Q: What surface of the target does the binder cover?

A: A mostly helical patch on a DUF86 domain-containing protein from Bacillota, where leucines and a methionine lie among charged side chains. The minibinder meets it with its second and third helices. All structures and binding outcomes here are computed, not measured.

Q: These are the starting sequences.

Target: MVDKEVVQHKIGIIEDNLAKLETLAELTPENFLDKFYYIESAKHLLQVSIEAMLDIAHHIIARERFRTPKTYAEAFLILTEQEILPQKKGLAFLQMAKFRNRVVHLYHDVDDKEVYLILKMNLDDFREFVRAVVKTFL

Binder: QTRAEKFQRLIKRLKRLVEKYAKKNGDEEAAEELEMAVEVLAFRVEKVQSEDATEEDEEDAIEFAEYIIQYLEDELDQ

Predicted complex (target, then binder):
Amino acid sequence: MVDKEVVQHKIGIIEDNLAKLETLAELTPENFLDKFYYIESAKHLLQVSIEAMLDIAHHIIARERFRTPKTYAEAFLILTEQEILPQKKGLAFLQMAKFRNRVVHLYHDVDDKEVYLILKMNLDDFREFVRAVVKTFL
Amino acid sequence: QTRAEKFQRLIKRLKRLVEKYAKKNGDEEAAEELEMAVEVLAFRVEKVQSEDATEEDEEDAIEFAEYIIQYLEDELDQ
């Protein structure tokens, strides 16, 4: 049985960080890319928020006894298989998980423009994840 | 198709979708932001062509391209 207090706590982290990410998303591309502290703040807030979503997903998978993920990121795929997350969002969540892996491993593959694209294109995906979890488990 | 030909086709398709989106919305700023997606894809394609490229690099580039194309197609249908 899913531990609602654990899930609610991590949702709070996501929602708090999302408010900050929305402020960064209001910047023009020129202003965002001109300041390292905007870029690094966005990378950190995205990393922590994606990790919170993955932690929630792994918690659900364990408590519902779904198939065991082979990788940390596979948790999102399992939730789409179970129809907890919408199938049409599978690629978006995959991209976010892969982005987090790049940020964590300090790969040269993290393009600052990609960080800005996520701010403009993907913040509602965090909201959709939270909505899906609340609807199904809370 | 060669790997390079596949990626050039994806980049070309993405450019066409960005142009369609810009025309439909008449929003020059949104079009500039979406042109950044073309630049990000080009960056990942350069990684795929590098000496230390992995199969994961190729998968990442394809999946990014498919994601952005799907995003734009969904936006154009609205």

What comes of the first round, with leucine in place of the binder's Val40 and phenylalanine in place of Tyr67?

A: Val40 rests against the target's Lys113, Glu114 and Leu117. Tyr67 lies on the target's Leu91, Ala92, Gln95 and Met121 and hydrogen-bonds to Asn122. The modelled interaction gets stronger, making this the parent sequence, the best so far and the base for further edits. Leu40 meets Asp111 and Glu114, while Phe67 keeps the ring's packing without the hydrogen bond. That largely nonpolar site may not need a hydroxyl, though either edit could explain the gain.

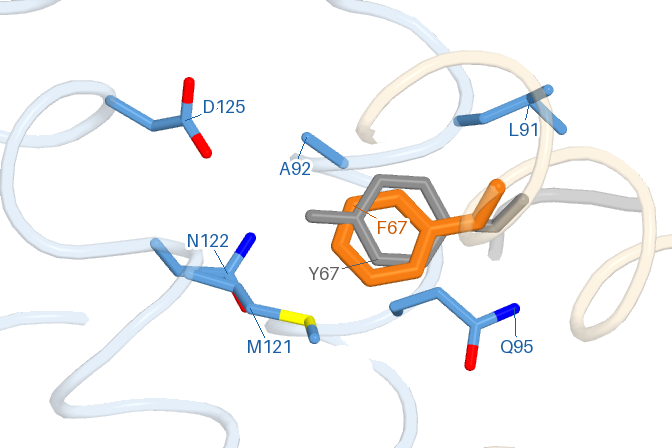
Phenylalanine in place of Tyr67 near the target's Leu91, Gln95 and Met121, with the old side chain gray, the new one orange and target residues blue. These views use one predicted model apiece and draw its polar contacts as dashes; the text goes by what most predictions agree on, which may be fewer bonds.

Q: What about arginine in place of Leu40 and glutamate in place of Gln70?

A: Leu40 touches the target's Asp111 and Glu114, and Gln70 hydrogen-bonds to the backbone of its Lys88. The pair is predicted to be very harmful and is dropped. No reliable pose emerges. Arginine may be too long here despite the nearby acids, and glutamate cannot donate a hydrogen bond as glutamine can.

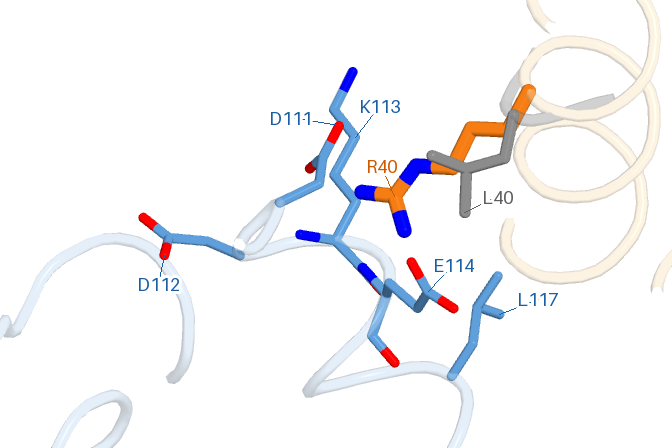
Arginine in place of Leu40, overlaid on the parent's pose near the target's Asp111, Lys113 and Glu114.

Q: And phenylalanine in place of Tyr21, aspartate in place of Glu63 and methionine in place of Leu72?

A: Only Glu63 steadily contacts the target, touching Leu94 and forming a salt bridge with Lys98. The trio is predicted to be helpful, and all three edits join the parent sequence. Asp63 keeps both contacts and adds a backbone hydrogen bond to Gln95, while the other two stay out of contact. The shorter acid may fit more closely, but it is not tested alone.

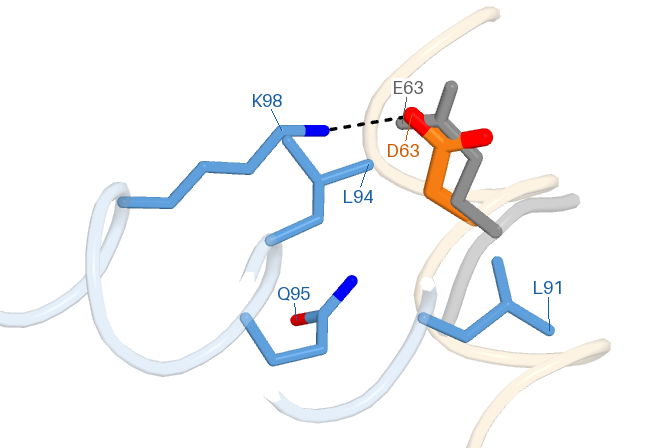
Aspartate in place of Glu63 beside the target's Leu94, Gln95 and Lys98.

Q: How does glutamine in place of Ile68 fare with lysine in place of Tyr71?

A: Both original residues press against the target's Met121. The modelled interaction gets much weaker, so neither edit stays. The binder has no dependable placement, perhaps because polar side chains make a poor cover for methionine.

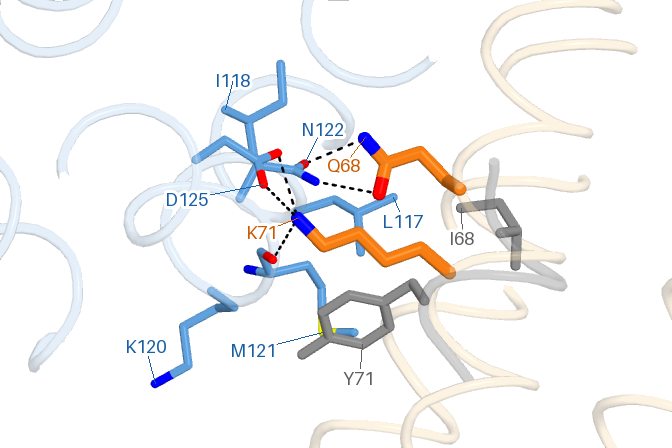
Glutamine in place of Ile68 and lysine in place of Tyr71, near the target's Leu117, Met121 and Asp125.

Q: Suppose glutamine in place of Ile68 comes with tyrosine in place of Phe7?

A: Ile68 touches the target's Met121, while Phe7, in the first helix, has no lasting target contact. This is predicted to be very harmful and is discarded. Again the pose is uncertain. The shared glutamine is the likeliest cause, suggesting that position 68 needs a nonpolar residue.

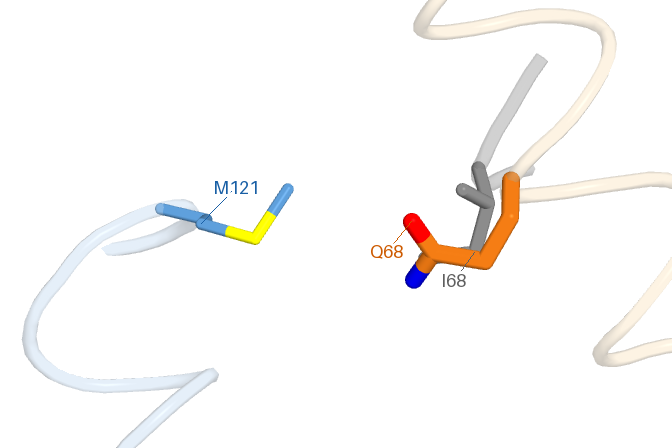
Glutamine in place of Ile68 next to the target's Met121.

Q: What happens with valine in place of Leu40 and arginine in place of Lys47?

A: Leu40 sits against the target's Asp111 and Glu114, and Lys47 has no steady partner. The modelled interaction gets weaker, and the parent sequence stands. Val40 returns to Lys113, Glu114 and Leu117, while Arg47 grazes the target's His108. Leucine may fill this space better, although the arginine clouds the comparison.

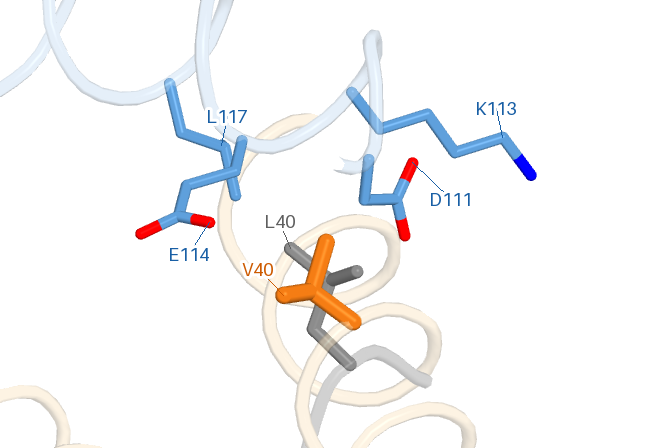
Valine in place of Leu40 among the target's Asp111, Lys113, Glu114 and Leu117.

Q: And tyrosine in place of Phe43, histidine in place of Phe64 and lysine in place of Gln70?

A: Phe64 lies against the target's Gln95. Phe43 only brushes the target's Asp111, as Gln70 does its Lys88 and Leu91. The set is predicted to be very harmful and is left behind. With no trustworthy pose, the cause is open: histidine offers less nonpolar surface, and Lys70 could repel Lys88.

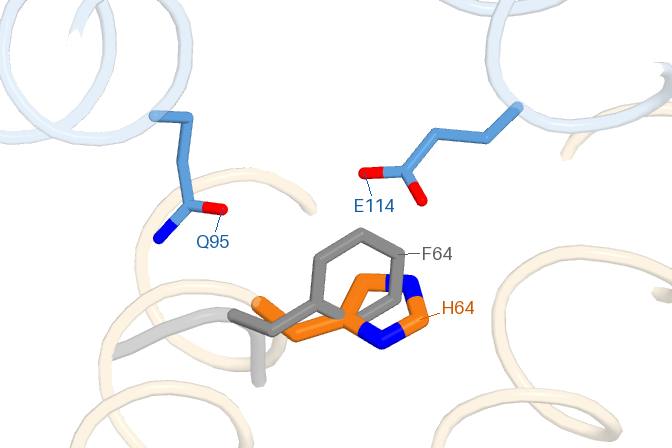
Histidine in place of Phe64, overlaid on the parent's pose near the target's Gln95 and Glu114.

Q: What does alanine in place of Glu75 do?

A: Glu75, in the third helix, makes no consistent contact with the target. The modelled interaction gets weaker, so glutamate stays. Ala75 makes no contact either, though the pose shifts. The contacts do not explain the loss.

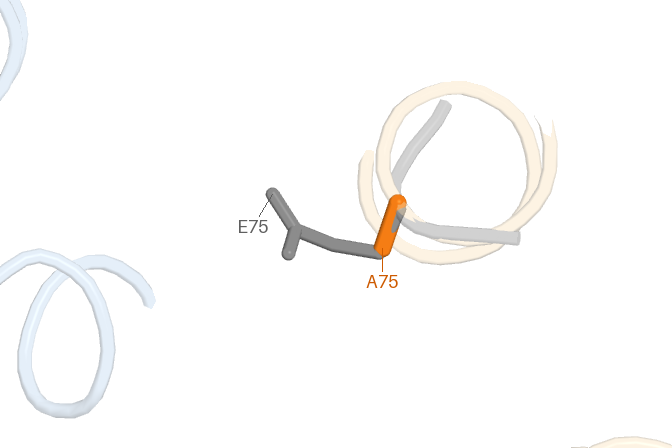
Alanine in place of Glu75, with the old binder overlaid on the new pose and no target residue close enough to draw.

Q: How about aspartate in place of Glu33 and phenylalanine in place of Tyr71?

A: Glu33 touches the target's Lys120 and forms a salt bridge with it, and Tyr71 covers its Met121. The pair is predicted to be harmless but brings no gain, so it is not adopted. Both new residues touch the same partners, without the salt bridge. That bridge and the tyrosine hydroxyl seem dispensable.

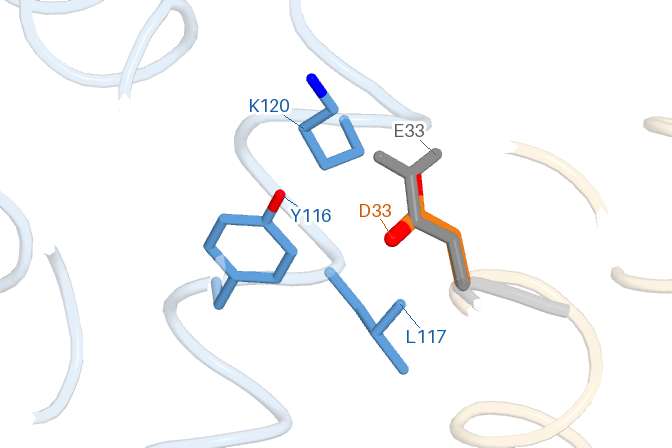
Aspartate in place of Glu33 near the target's Tyr116, Leu117 and Lys120.

Q: What follows from methionine in place of Asp63, isoleucine in place of Glu66 and phenylalanine in place of Gln70?

A: Asp63 engages the target's Leu94, Gln95 and Lys98. Glu66 touches the target's Leu91, and Gln70 skims Lys88 and Leu91. The modelled interaction gets far weaker, and none is kept. No convincing pose forms. Losing the acid opposite Lys98 is one plausible reason.

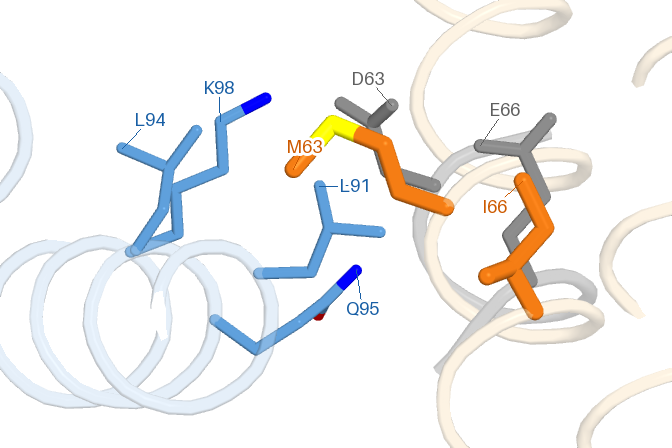
Methionine in place of Asp63 and isoleucine in place of Glu66, beside the target's Leu91, Leu94 and Lys98.

Q: And leucine in place of Glu33 with lysine in place of Tyr71?

A: Glu33 pairs with the target's Lys120, and Tyr71 rests on its Met121. The combination is predicted to be harmful and is set aside. Leu33 spreads over the target's Tyr116, Leu117 and Lys120. Lys71 still touches Met121, hydrogen-bonds to its backbone and bridges to the target's Asp125, but approaches the like-charged Lys89. The binder's Phe67 also loses Met121, so poorer nonpolar packing may outweigh the new polar contacts.

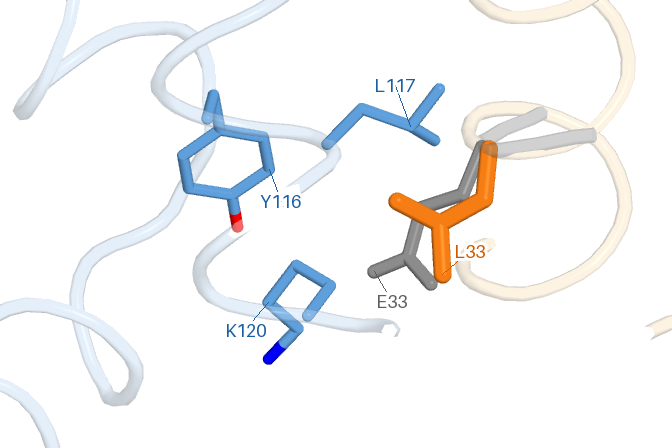
Leucine in place of Glu33 by the target's Tyr116, Leu117 and Lys120.

Q: What of valine in place of Ala61 and asparagine in place of Asp63?

A: Ala61 has no regular target contact, whereas Asp63 meets the target's Leu94, Gln95 and Lys98. These edits are predicted to be very harmful, leaving the parent sequence unchanged. The pose is unreliable. Asparagine keeps aspartate's size without its charge, again pointing to the salt bridge, though valine could also strain the helix.

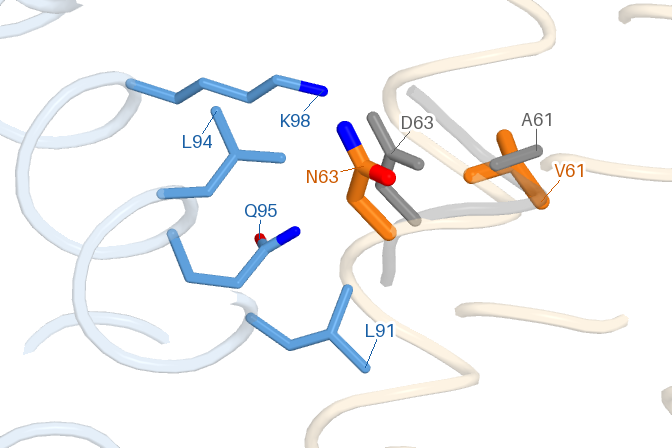
Asparagine in place of Asp63 and valine in place of Ala61, overlaid on the parent's pose near the target's Leu94, Gln95 and Lys98.

Q: How does leucine in place of Glu66 fare?

A: Glu66 leans on the target's Leu91. The modelled interaction gets stronger, and the edit enters the parent sequence. Leu66 touches the same residue, probably a better match for it than an acid. The gain comes even though the binder's Glu33 loses its salt bridge to the target's Lys120.

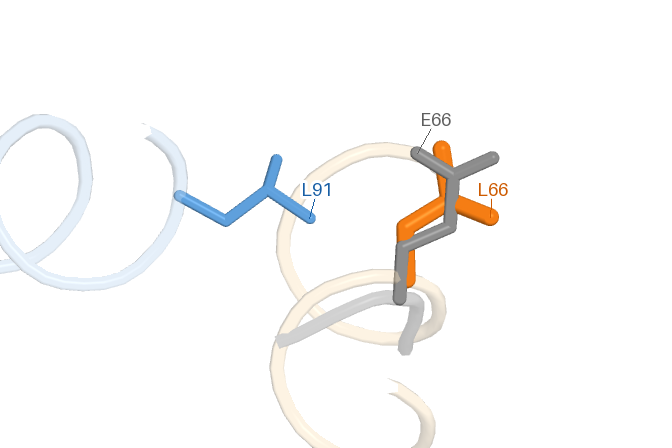
Leucine in place of Glu66 against the target's Leu91.

Q: And valine in place of Met36, glutamine in place of Glu59 and methionine in place of Phe67?

A: On the target, Met36 contacts Lys113 and Leu117, Glu59 just reaches Lys98, and Phe67 spans Leu91, Ala92, Gln95 and Met121. The modelled interaction gets much weaker, so all three are dropped. No clear pose remains. Shortening one packing residue and removing another's ring may leave gaps.

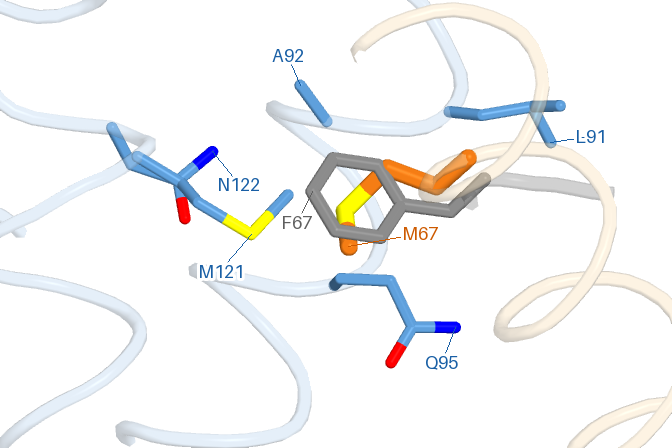
Methionine in place of Phe67 near the target's Leu91, Ala92, Gln95 and Met121.

Q: What if leucine in place of Glu33 comes with lysine in place of Phe43?

A: Glu33 touches the target's Lys120, and Phe43 has only glancing contact with its Asp111. This pair is predicted to be helpful and is carried forward. Leu33 covers the target's Tyr116, Leu117, Lys120 and Met121, and Lys43 forms a salt bridge with Asp111. The binder's Ala37 and Phe64 also gain contact with Leu117. Both edits suit their surroundings, suggesting that Lys71 was the liability when Leu33 appeared earlier.

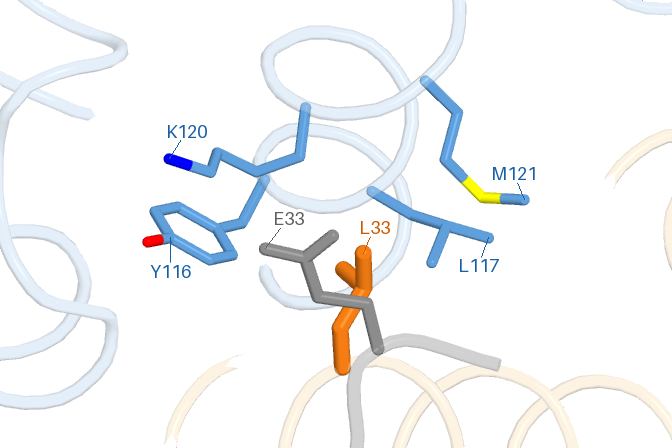
Leucine in place of Glu33 beside the target's Tyr116, Leu117, Lys120 and Met121.

Q: What about aspartate in place of Phe64 and glutamate in place of Gln70?

A: Phe64 lies across the target's Gln95 and Leu117, while Gln70 lightly touches its Lys88 and Leu91. The modelled interaction gets far weaker, and the edits are rejected. Asp64 hydrogen-bonds to Gln95 but loses Leu117, and Glu70's contacts remain faint. A small acid probably cannot replace the ring's packing.

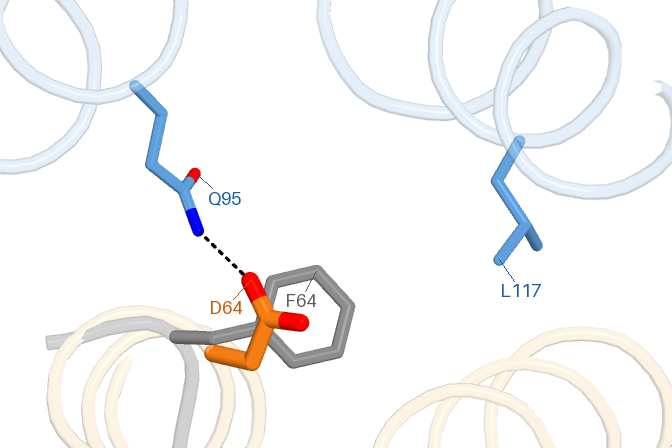
Aspartate in place of Phe64 near the target's Gln95 and Leu117.

Q: And glutamate in place of Arg16 with histidine in place of Ala30?

A: Neither Arg16, in the first helix, nor Ala30, in the second, steadily touches the target. The edits are predicted to be helpful and are kept. The new residues make no steady contact either, though the binder's Gln70 regains its hydrogen bond to the target's Lys88 backbone. Any effect is presumably indirect.

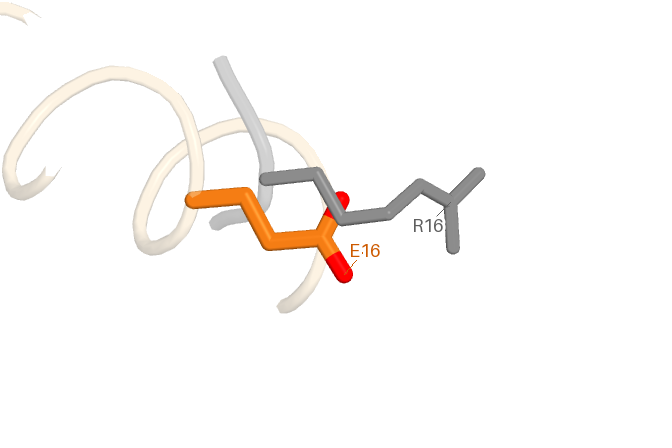
Glutamate in place of Arg16, with no target residue close enough to draw.

Q: Which design is best overall?

A: That latest one, whose modelled interaction is much stronger than the starting design's.

Final binder: QTRAEKFQRLIKRLKELVEKFAKKNGDEEHAELLEMAVELLAKRVEKVQSEDATEEDEEDAIDFALFIIQYMEDELDQ

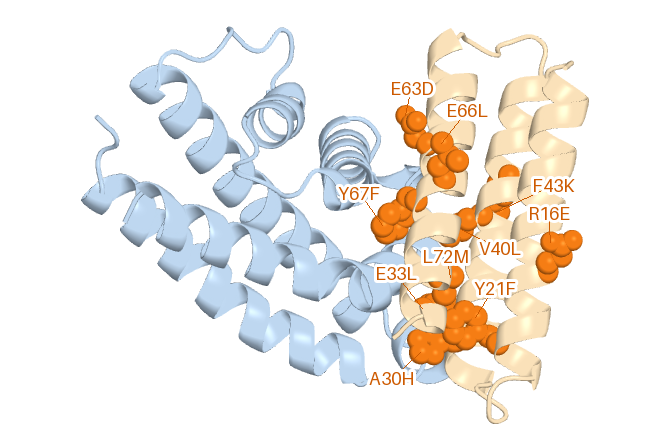
The whole final complex, with the target pale blue, the binder pale orange and side chains that differ from the start as orange spheres.

Q: What does this target want from a binder?

A: The predictions favor nonpolar cover for the target's Leu117, Met121 and Leu91, supplied by the binder's Leu33, Leu40, Phe64, Phe67, Ile68 and Tyr71, with Met36 alongside. Leucine is also favored over glutamate at binder position 66, though it has no steady contact in the final complex.

Around that patch they favor complementary charges: the binder's Asp60 and Asp63 facing the target's Lys98, Glu39 facing Lys113, Lys43 facing Asp111, and Arg44 facing Glu114. The binder's Gln70 adds a hydrogen bond to the target's backbone.

They disfavor polar replacements at binder positions 64 and 68, lysine at 71, arginine at 40, removing the acid at 63 or 75, and replacing Gln70. Most edits come in groups, so these preferences are largely inferences.